# Editing a minibinder against a bacterial helix-hairpin-helix domain-containing protein

The binder covered a patch of the target where two helical segments, each presenting a proline among basic side chains, flanked a short loop of histidine, glycine and valine. The target was a bacterial helix-hairpin-helix domain-containing protein, possibly just one domain of it, and the binder was a helical miniprotein of 92 residues. Every structure and outcome described here was computed, and none rested on a measurement of affinity.

Target sequence: MEPSNLLPDREKASDMPNVGKPATRALTAAGYVQLEQFTKLTEAEVLKLHGVGPKAIRIIREALAANGQSFAE

Starting binder: PSLETLEEIRRRVLRILKIRDADDYLHSLYSLIRKYMDVPGIERIVDKLEDDIDRVIEAVPPSASAEFLYELKRAAHDFLEAVREMIEEARQ

Modelled complex:
């Protein structure tokens, strides 16, 4: 018995901020598509991905902080 | 920004221009951006440098190391010119 006739696409609803096209492509290719995943990564590790620059790192750091979270270390 | 800070940025960019490895060059530019991106008065040219780097990344595959380095050098030279203009203005 379904509670509604439609399943929303909410399971792919990303809480990721907009980090720009090169960074989004690099992160997605590496499998990092949800904000909470970055709590297990250092800034240095993420910066090594080709296409992820300081602006992208700042944006993610600020988004994590808004959730009371941070990069590892 | 102070003349001292601008002179420091200029010295750092001049060292980066001598790097021969594309990956080292890229990450040295990122290190410079991280160091100065919050300095009042310099934000615009630092933002432009990172935007220029993004365009190179979009346009040049990482396997094309020589072309990638060449395009990064163009971005670094544009940034250096902007820094030199700010130094000239600060000395007046």
């Amino acid at each position: 018995m379904e509670p509604s006739n439609l399943l929303p696409d909410r399971e792919k609803a990303s809480d990721m901020p907009n980090v720009g096209k090169p960074a989004t492509r690099a992160l997605t290719a590496a499998g990092y598509v949800q904000l909470e995943q970055f709590t297990k990564l250092t800034e240095a590790e993420v910066l090594k991905l080709h296409g992820v620059g300081p602006k992208a790192i700042r944006i993610i750091r600020e988004a994590l902080a808004a959730n009371g979270q941070s990069f590892a270390e | 920004p102070s003349l001292e800070t601008l002179e420091e940025i200029r010295r750092r960019v001049l060292r980066i221009l001598k790097i021969r490895d594309a990956d080292d060059y890229l990450h040295s530019l990122y290190s410079l951006i991280r160091k100065y991106m919050d300095v009042p008065g310099i934000e615009r040219i630092v933002d432009k440098l990172e935007d220029d780097i993004d365009r190179v990344i979009e346009a040049v595959p990482p396997s094309a190391s020589a072309e990638f380095l060449y395009e990064l050098k163009r971005a670094a030279h544009d940034f250096l010119e902007a820094v030199r203009e700010m130094i000239e203005e600060a000395r007046q």

Target residues are labelled as such throughout, and all others belong to the binder. In the starting model, Y30, I33, R34, M37 and E50 surrounded target P54, while I57, P62 and F68 lay against target H50. D38, D51 and E58 formed salt bridges with target R58, K55 and R25, respectively. Each step applied edits chosen by a script to the incumbent, the best design up to that point.

## Step 1: L to A at position 26, D to N at 47, F to L at 68

This variant underperformed the starting design by a wide margin in silico. F68 had rested against target H50, with L26 grazing the same ring and D47 just reaching target K55. The edited binder could not be placed reliably. Shrinking two hydrophobic side chains may have removed support for the histidine, although no edit was tested alone.

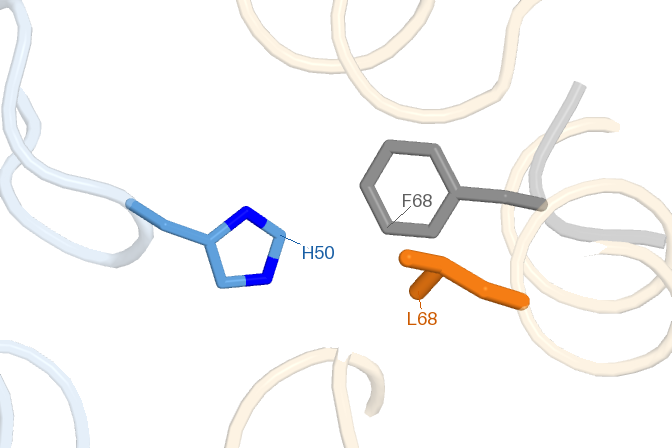
F to L at position 68 beside target H50, with the old side chain gray, the new one orange and the target blue. Here and below, any dashes link polar atoms that lie close in one sampled model; a bond that most other predictions lack is treated as absent in the text.

## Step 2: Y to R at position 30, D to S at 38, E to D at 50, E to R at 58

The calculation strongly disfavored these edits and gave no dependable complex. Y30 had covered target V52, G53 and P54, and E50 had hydrogen-bonded to the backbone of target K55. D38 and E58 had both paired with target arginines. Removing two acids while adding two arginines probably suited this basic surface poorly.

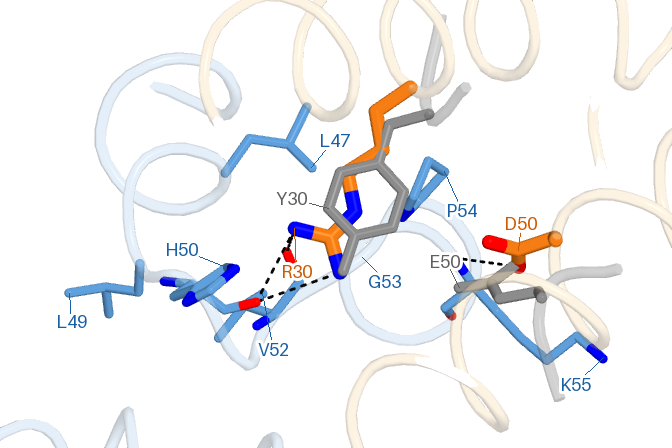
Y to R at position 30 and E to D at 50, near target V52, G53, P54 and K55.

## Step 3: D to T at position 38, D to A at 51, I to L at 57

Computed binding went down sharply, leaving the binder's position uncertain. The aspartates had formed salt bridges with target R58 and K55, which neither threonine nor alanine could replace. I57 had fitted against target H50 and G51, so the different branching of leucine may also have mattered.

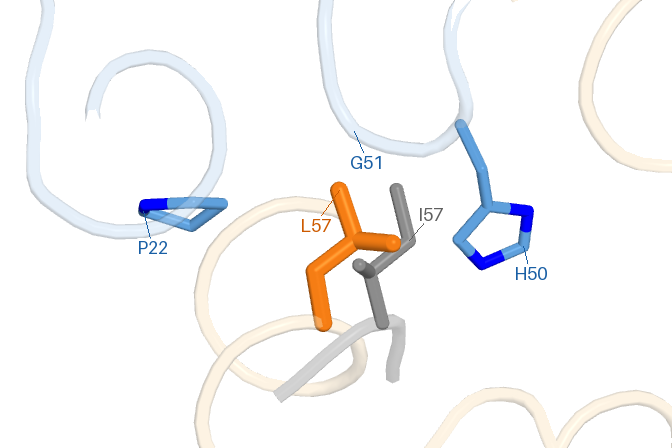
I to L at position 57, with target P22, H50 and G51.

## Step 4: M to W at position 37, E to L at 50, I to N at 57

This combination was far inferior by the score, and no trustworthy arrangement emerged. Bulky tryptophan replaced a flexible methionine that had touched target P54 and R58. The leucine side chain could not accept the hydrogen bond from target K55, and asparagine made a hydrophobic contact site polar. Any of these could have contributed.

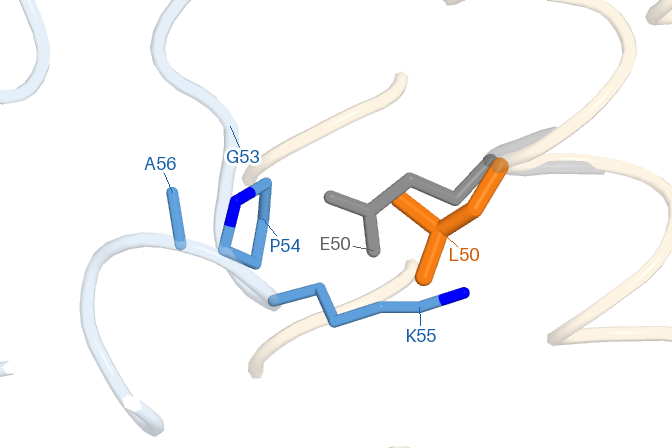
E to L at position 50, overlaid on the earlier pose beside target G53, P54 and K55.

## Step 5: I to Y at position 33, R to F at 34, E to T at 58

The modelled interaction got much weaker, with no reliable binding geometry. I33 and R34 had both touched target P54, and two aromatic rings may have crowded it. The edits also removed the charges that had paired R34 with target E43 and E58 with target R25.

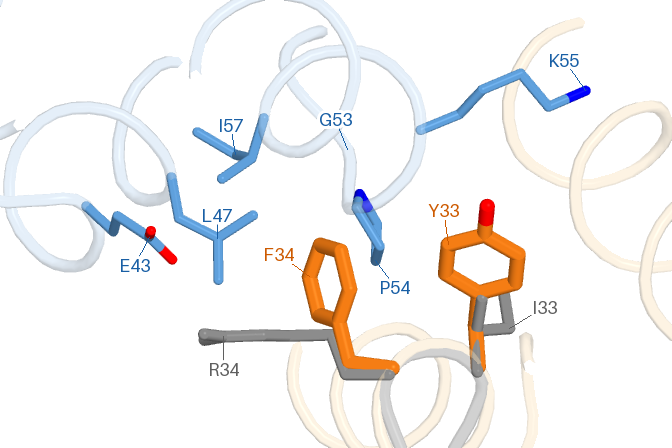
R to F at position 34 and I to Y at 33, overlaid on the earlier pose near target E43, L47 and P54.

## Step 6: D to E at position 38

Computed binding was essentially unchanged. The longer acid lost the salt bridge to target R58, while D47 gained one with target K55, perhaps offsetting the loss. The starting design was still the incumbent.

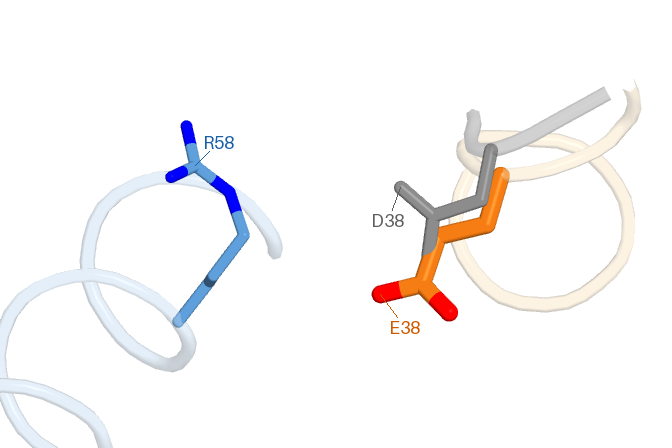
D to E at position 38, with target R58.

## Step 7: P to R at position 62

Arginine outperformed proline in silico, and this variant became the incumbent. Both loop residues lay against target H50, and D47 again gained a salt bridge to target K55. The longer side chain or freer backbone may have accommodated the histidine better, though the contacts did not establish this.

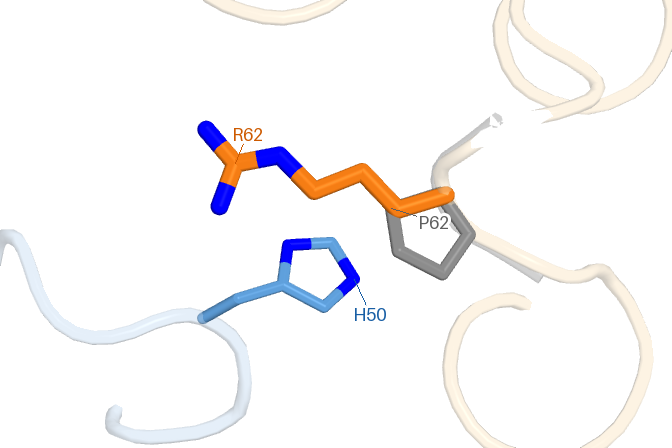
P to R at position 62, with target H50.

## Step 8: V to I at position 39, V to A at 46, D to S at 78

These edits were disfavored by the calculation and were dropped. None of the three positions held a steady contact with the target before or after, so the contacts left the decline unexplained.

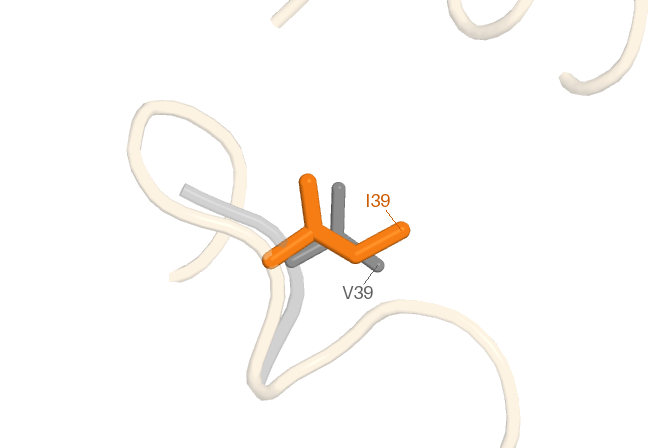
V to I at position 39, with no target residue near enough to draw.

## Step 9: E to R at position 81

The variant was level with the incumbent in silico and was not kept. Neither side chain engaged the target from this site on helix 4, which probably explained why a charge reversal was tolerated.

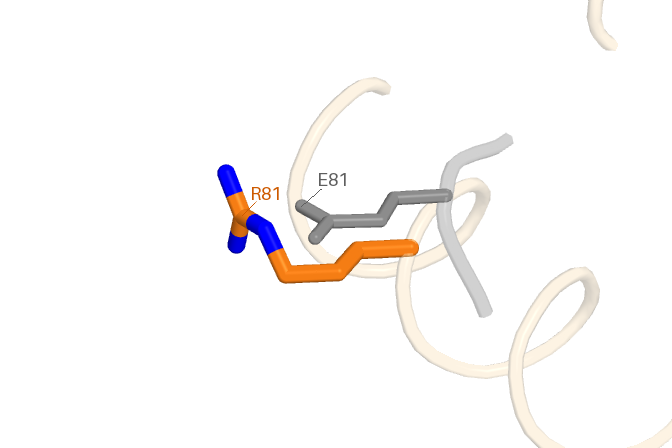
E to R at position 81, with no target residue in range.

## Step 10: L to F at position 26, E to R at 50, E to S at 58

Computed binding fell steeply, and the complex could not be modelled with confidence. E50 had nestled against target G53, P54 and K55, where an arginine would face a positive lysine. Serine could not preserve the salt bridge from E58 to target R25. The effect of extra bulk at position 26, near target H50, could not be separated from these changes.

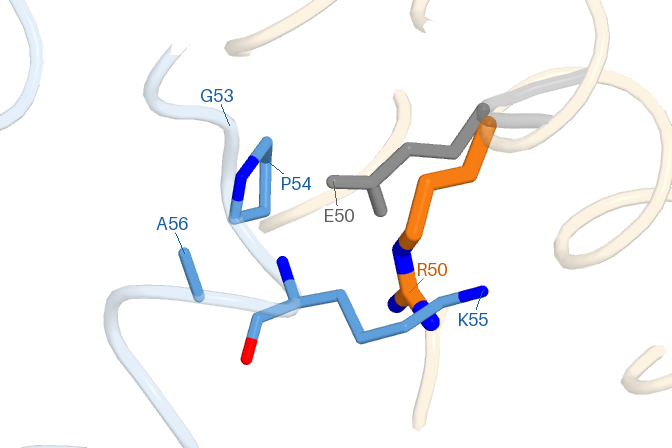
E to R at position 50, overlaid on the earlier pose beside target G53, P54 and K55.

## Step 11: E to S at position 50, F to Y at 68, D to S at 78

This design was superior by the score, and all three edits joined R62 in the incumbent. S50 gave up the glutamate's packing and its hydrogen bond to target K55. Y68 made no steady contact where F68 had met target H50, I57 also lost touch with that histidine, and position 78 stayed outside the interface. These losses offered no explanation for the predicted gain.

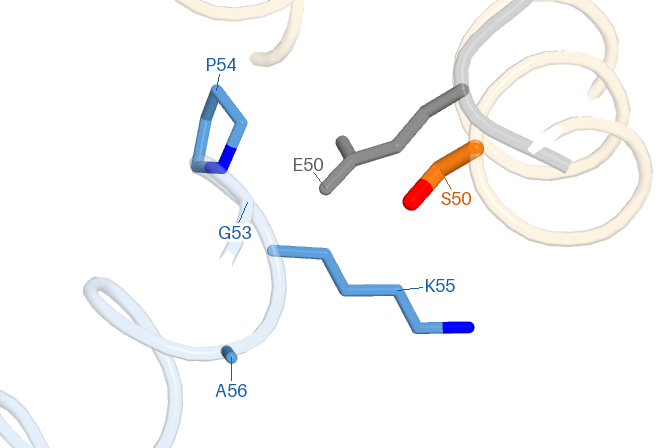
E to S at position 50, with target G53, P54, K55 and A56.

## Step 12: Y to F at position 30, I to L at 57, R to Q at 62, Y to I at 68

The variant underperformed in silico and was discarded. F30 reached target V52 and G53 as well as P54, and L57 added contact with target P22 and a backbone hydrogen bond to target R25. Q62 stayed against target H50, which I68 only brushed. A more extensive set of contacts thus did not mean stronger predicted binding.

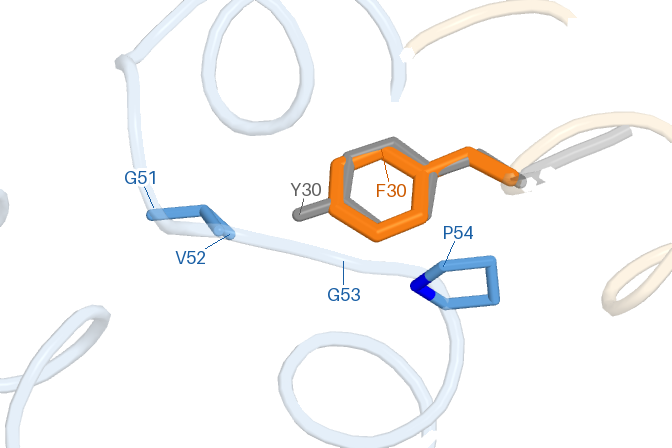
Y to F at position 30, with target V52, G53 and P54.

## Step 13: S to D at position 50

The modelled interaction got weaker, so serine stayed. Aspartate touched target K55 where serine had made no steady contact, and I57 regained target H50. One possible reason for the decline was that the carboxylate shed water without earning a salt bridge in return.

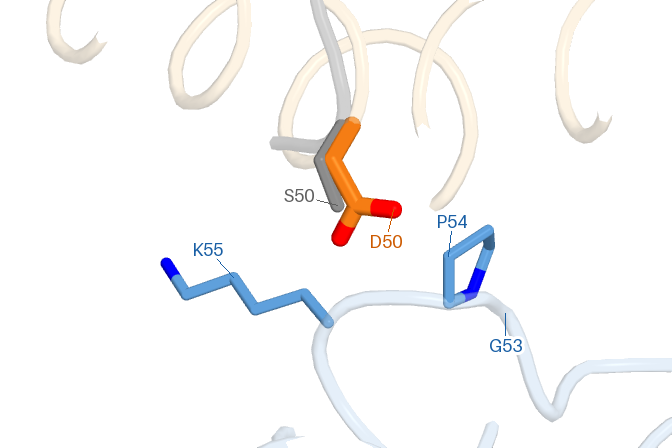
S to D at position 50, with target G53, P54 and K55.

## Step 14: S to E at position 50

Restoring glutamate was disfavored by the calculation, and the incumbent stood. E50 recovered its contacts with target G53, P54 and K55, including the backbone hydrogen bond. This reversal isolated one edit from step 11 and showed that serine itself was preferred in this background. Both acids may have paid for partial burial close to the binder's own D47 and D51.

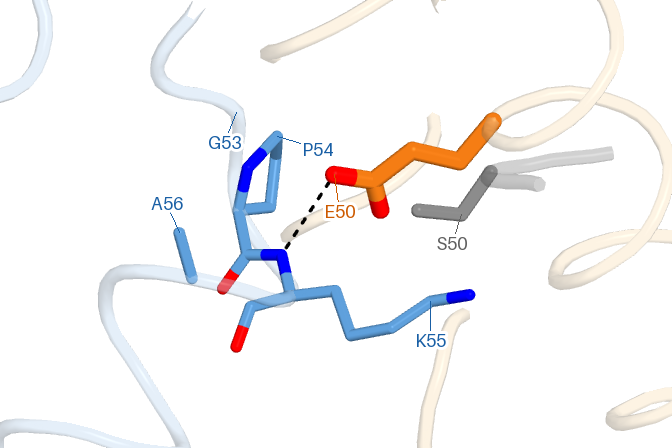
S to E at position 50, with target G53, P54, K55 and A56.

## Step 15: K to E at position 18, R to A at 34, D to E at 38, H to R at 77

Computed binding went up, and all four edits were carried forward. A34 exchanged the arginine's salt bridge with target E43 for a nonpolar contact with target P54. Where D38 had by then lacked a steady partner, E38 lay along target R58, despite the nearby like charge of target E62. Positions 18 and 77 remained outside the interface. Removing an arginine that faced a largely basic surface may have helped, but no single edit could be credited.

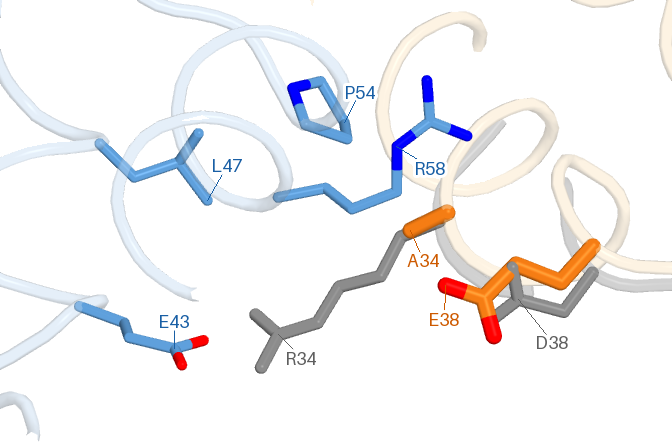
R to A at position 34 and D to E at 38, with target E43, P54 and R58.

## Step 16: R to E at position 10, M to E at 37, E to N at 38, Y to L at 68

The calculation showed no clear preference, and the incumbent was retained. E37 traded methionine's packing against target P54 and R58 for a salt bridge to that arginine, while N38 disengaged. Y68 had by now settled against target H50, which leucine only skimmed. E58 lost its bridge to target R25, and position 10 stayed uninvolved. Gains and losses may have cancelled.

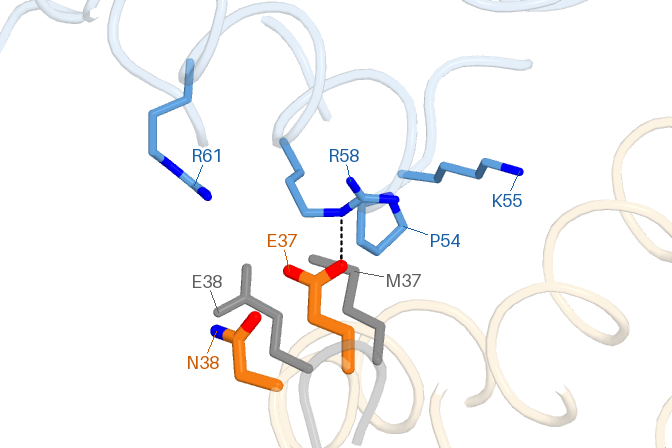
M to E at position 37 and E to N at 38, near target P54 and R58.

## Step 17: Y to T at position 30, D to N at 51, E to L at 58, R to M at 62

These edits underperformed severely in silico and yielded no credible placement. They removed the ring covering target V52, G53 and P54, neutralized the partners of target K55 and R25, and altered a contact with target H50. The combined loss of packing and charge pairing was a plausible cause.

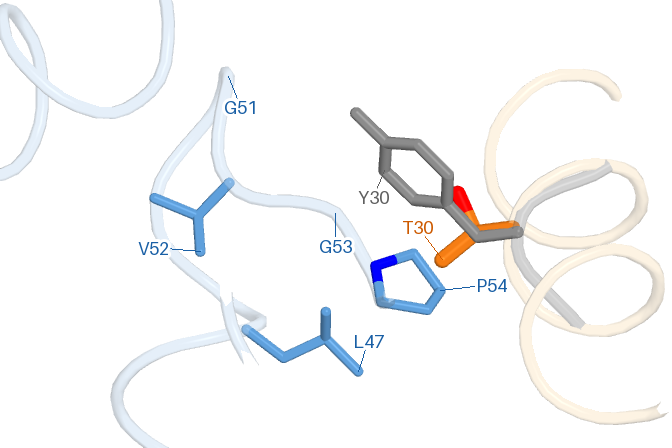
Y to T at position 30, overlaid on the earlier pose near target V52, G53 and P54.

## Step 18: V to A at position 46, Y to F at 68, M to L at 86, E to R at 89

Computed binding held about steady, and the edits were not adopted. Phenylalanine met target H50 as tyrosine had, suggesting that the hydroxyl mattered little. The other three positions had no lasting target contact in either design.

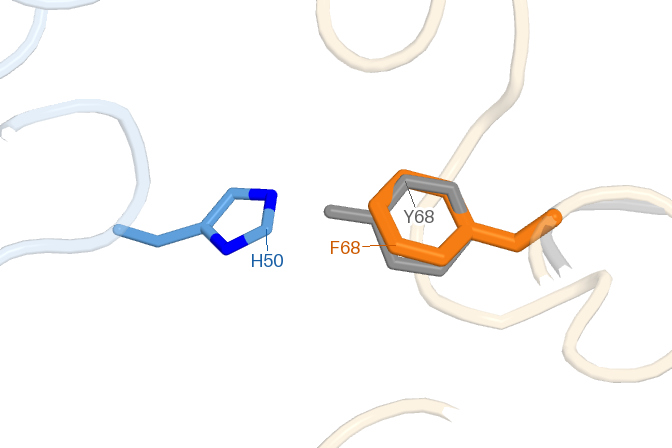
Y to F at position 68, with target H50.

## Step 19: S to A at position 31, L to V at 32, A to R at 34, S to D at 50

The variant was far inferior by the score and was rejected. R34 kept contact with target P54 and recovered the bridge to target E43, but sat near the like charge of target R61. D50 touched target K55, as S50 did in the incumbent, and positions 31 and 32 made no steady contacts. Aspartate had already been disfavored alone, and repulsion at position 34 or altered packing within the binder may have added to that cost.

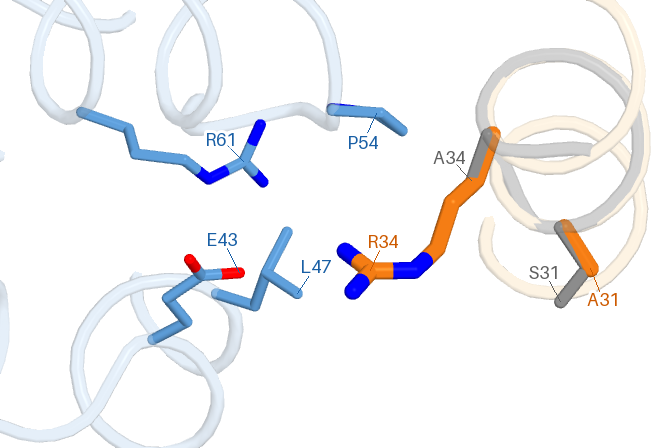
A to R at position 34 and S to A at 31, with target E43, P54 and R61.

## The resulting design

The incumbent from step 15 was the best overall. It far outperformed the starting design in silico and had a confidently predicted interface. It carried R62 from step 7, S50, Y68 and S78 from step 11, and E18, A34, E38 and R77 from step 15.

Final binder: PSLETLEEIRRRVLRILEIRDADDYLHSLYSLIAKYMEVPGIERIVDKLSDDIDRVIEAVPRSASAEYLYELKRAARSFLEAVREMIEEARQ

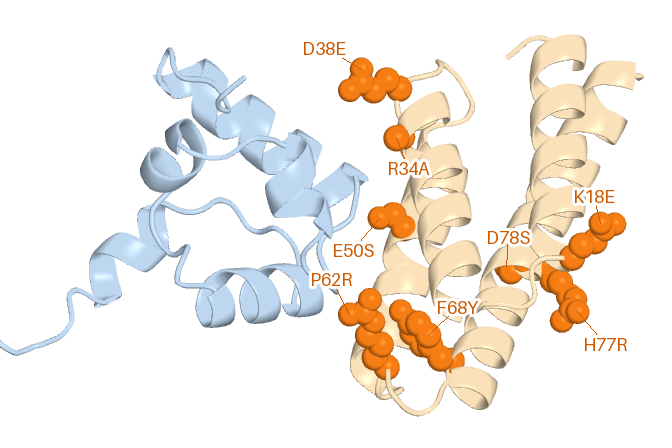
The final complex, with the target pale blue, the binder pale orange and side chains that differ from the start as orange spheres.

## What the predictions favored

The favored design enclosed target P54 with aromatic Y30, hydrophobic I33 and M37, and a small A34. I57 covered target P22 and G51, with D54 also against that proline. Beside target H50, the predictions preferred arginine to proline at position 62 and accepted either tyrosine or phenylalanine at 68.

Acids supplied the charge pairing, with D47 and D51 meeting target K55 and E58 meeting target R25. Every variant that replaced D51 or E58 fell sharply in computed binding, although always alongside other edits. Position 38, near target R58, accepted either acid.

The predictions argued against stripping those acids, crowding target P54 with more bulk, or placing arginine at positions 30, 34, 50 or 58, all on the evidence of combined edits. Single edits gave the clearest advice at position 50, where the calculation favored a small, neutral serine over either acid, even though the acids made more contact with the target.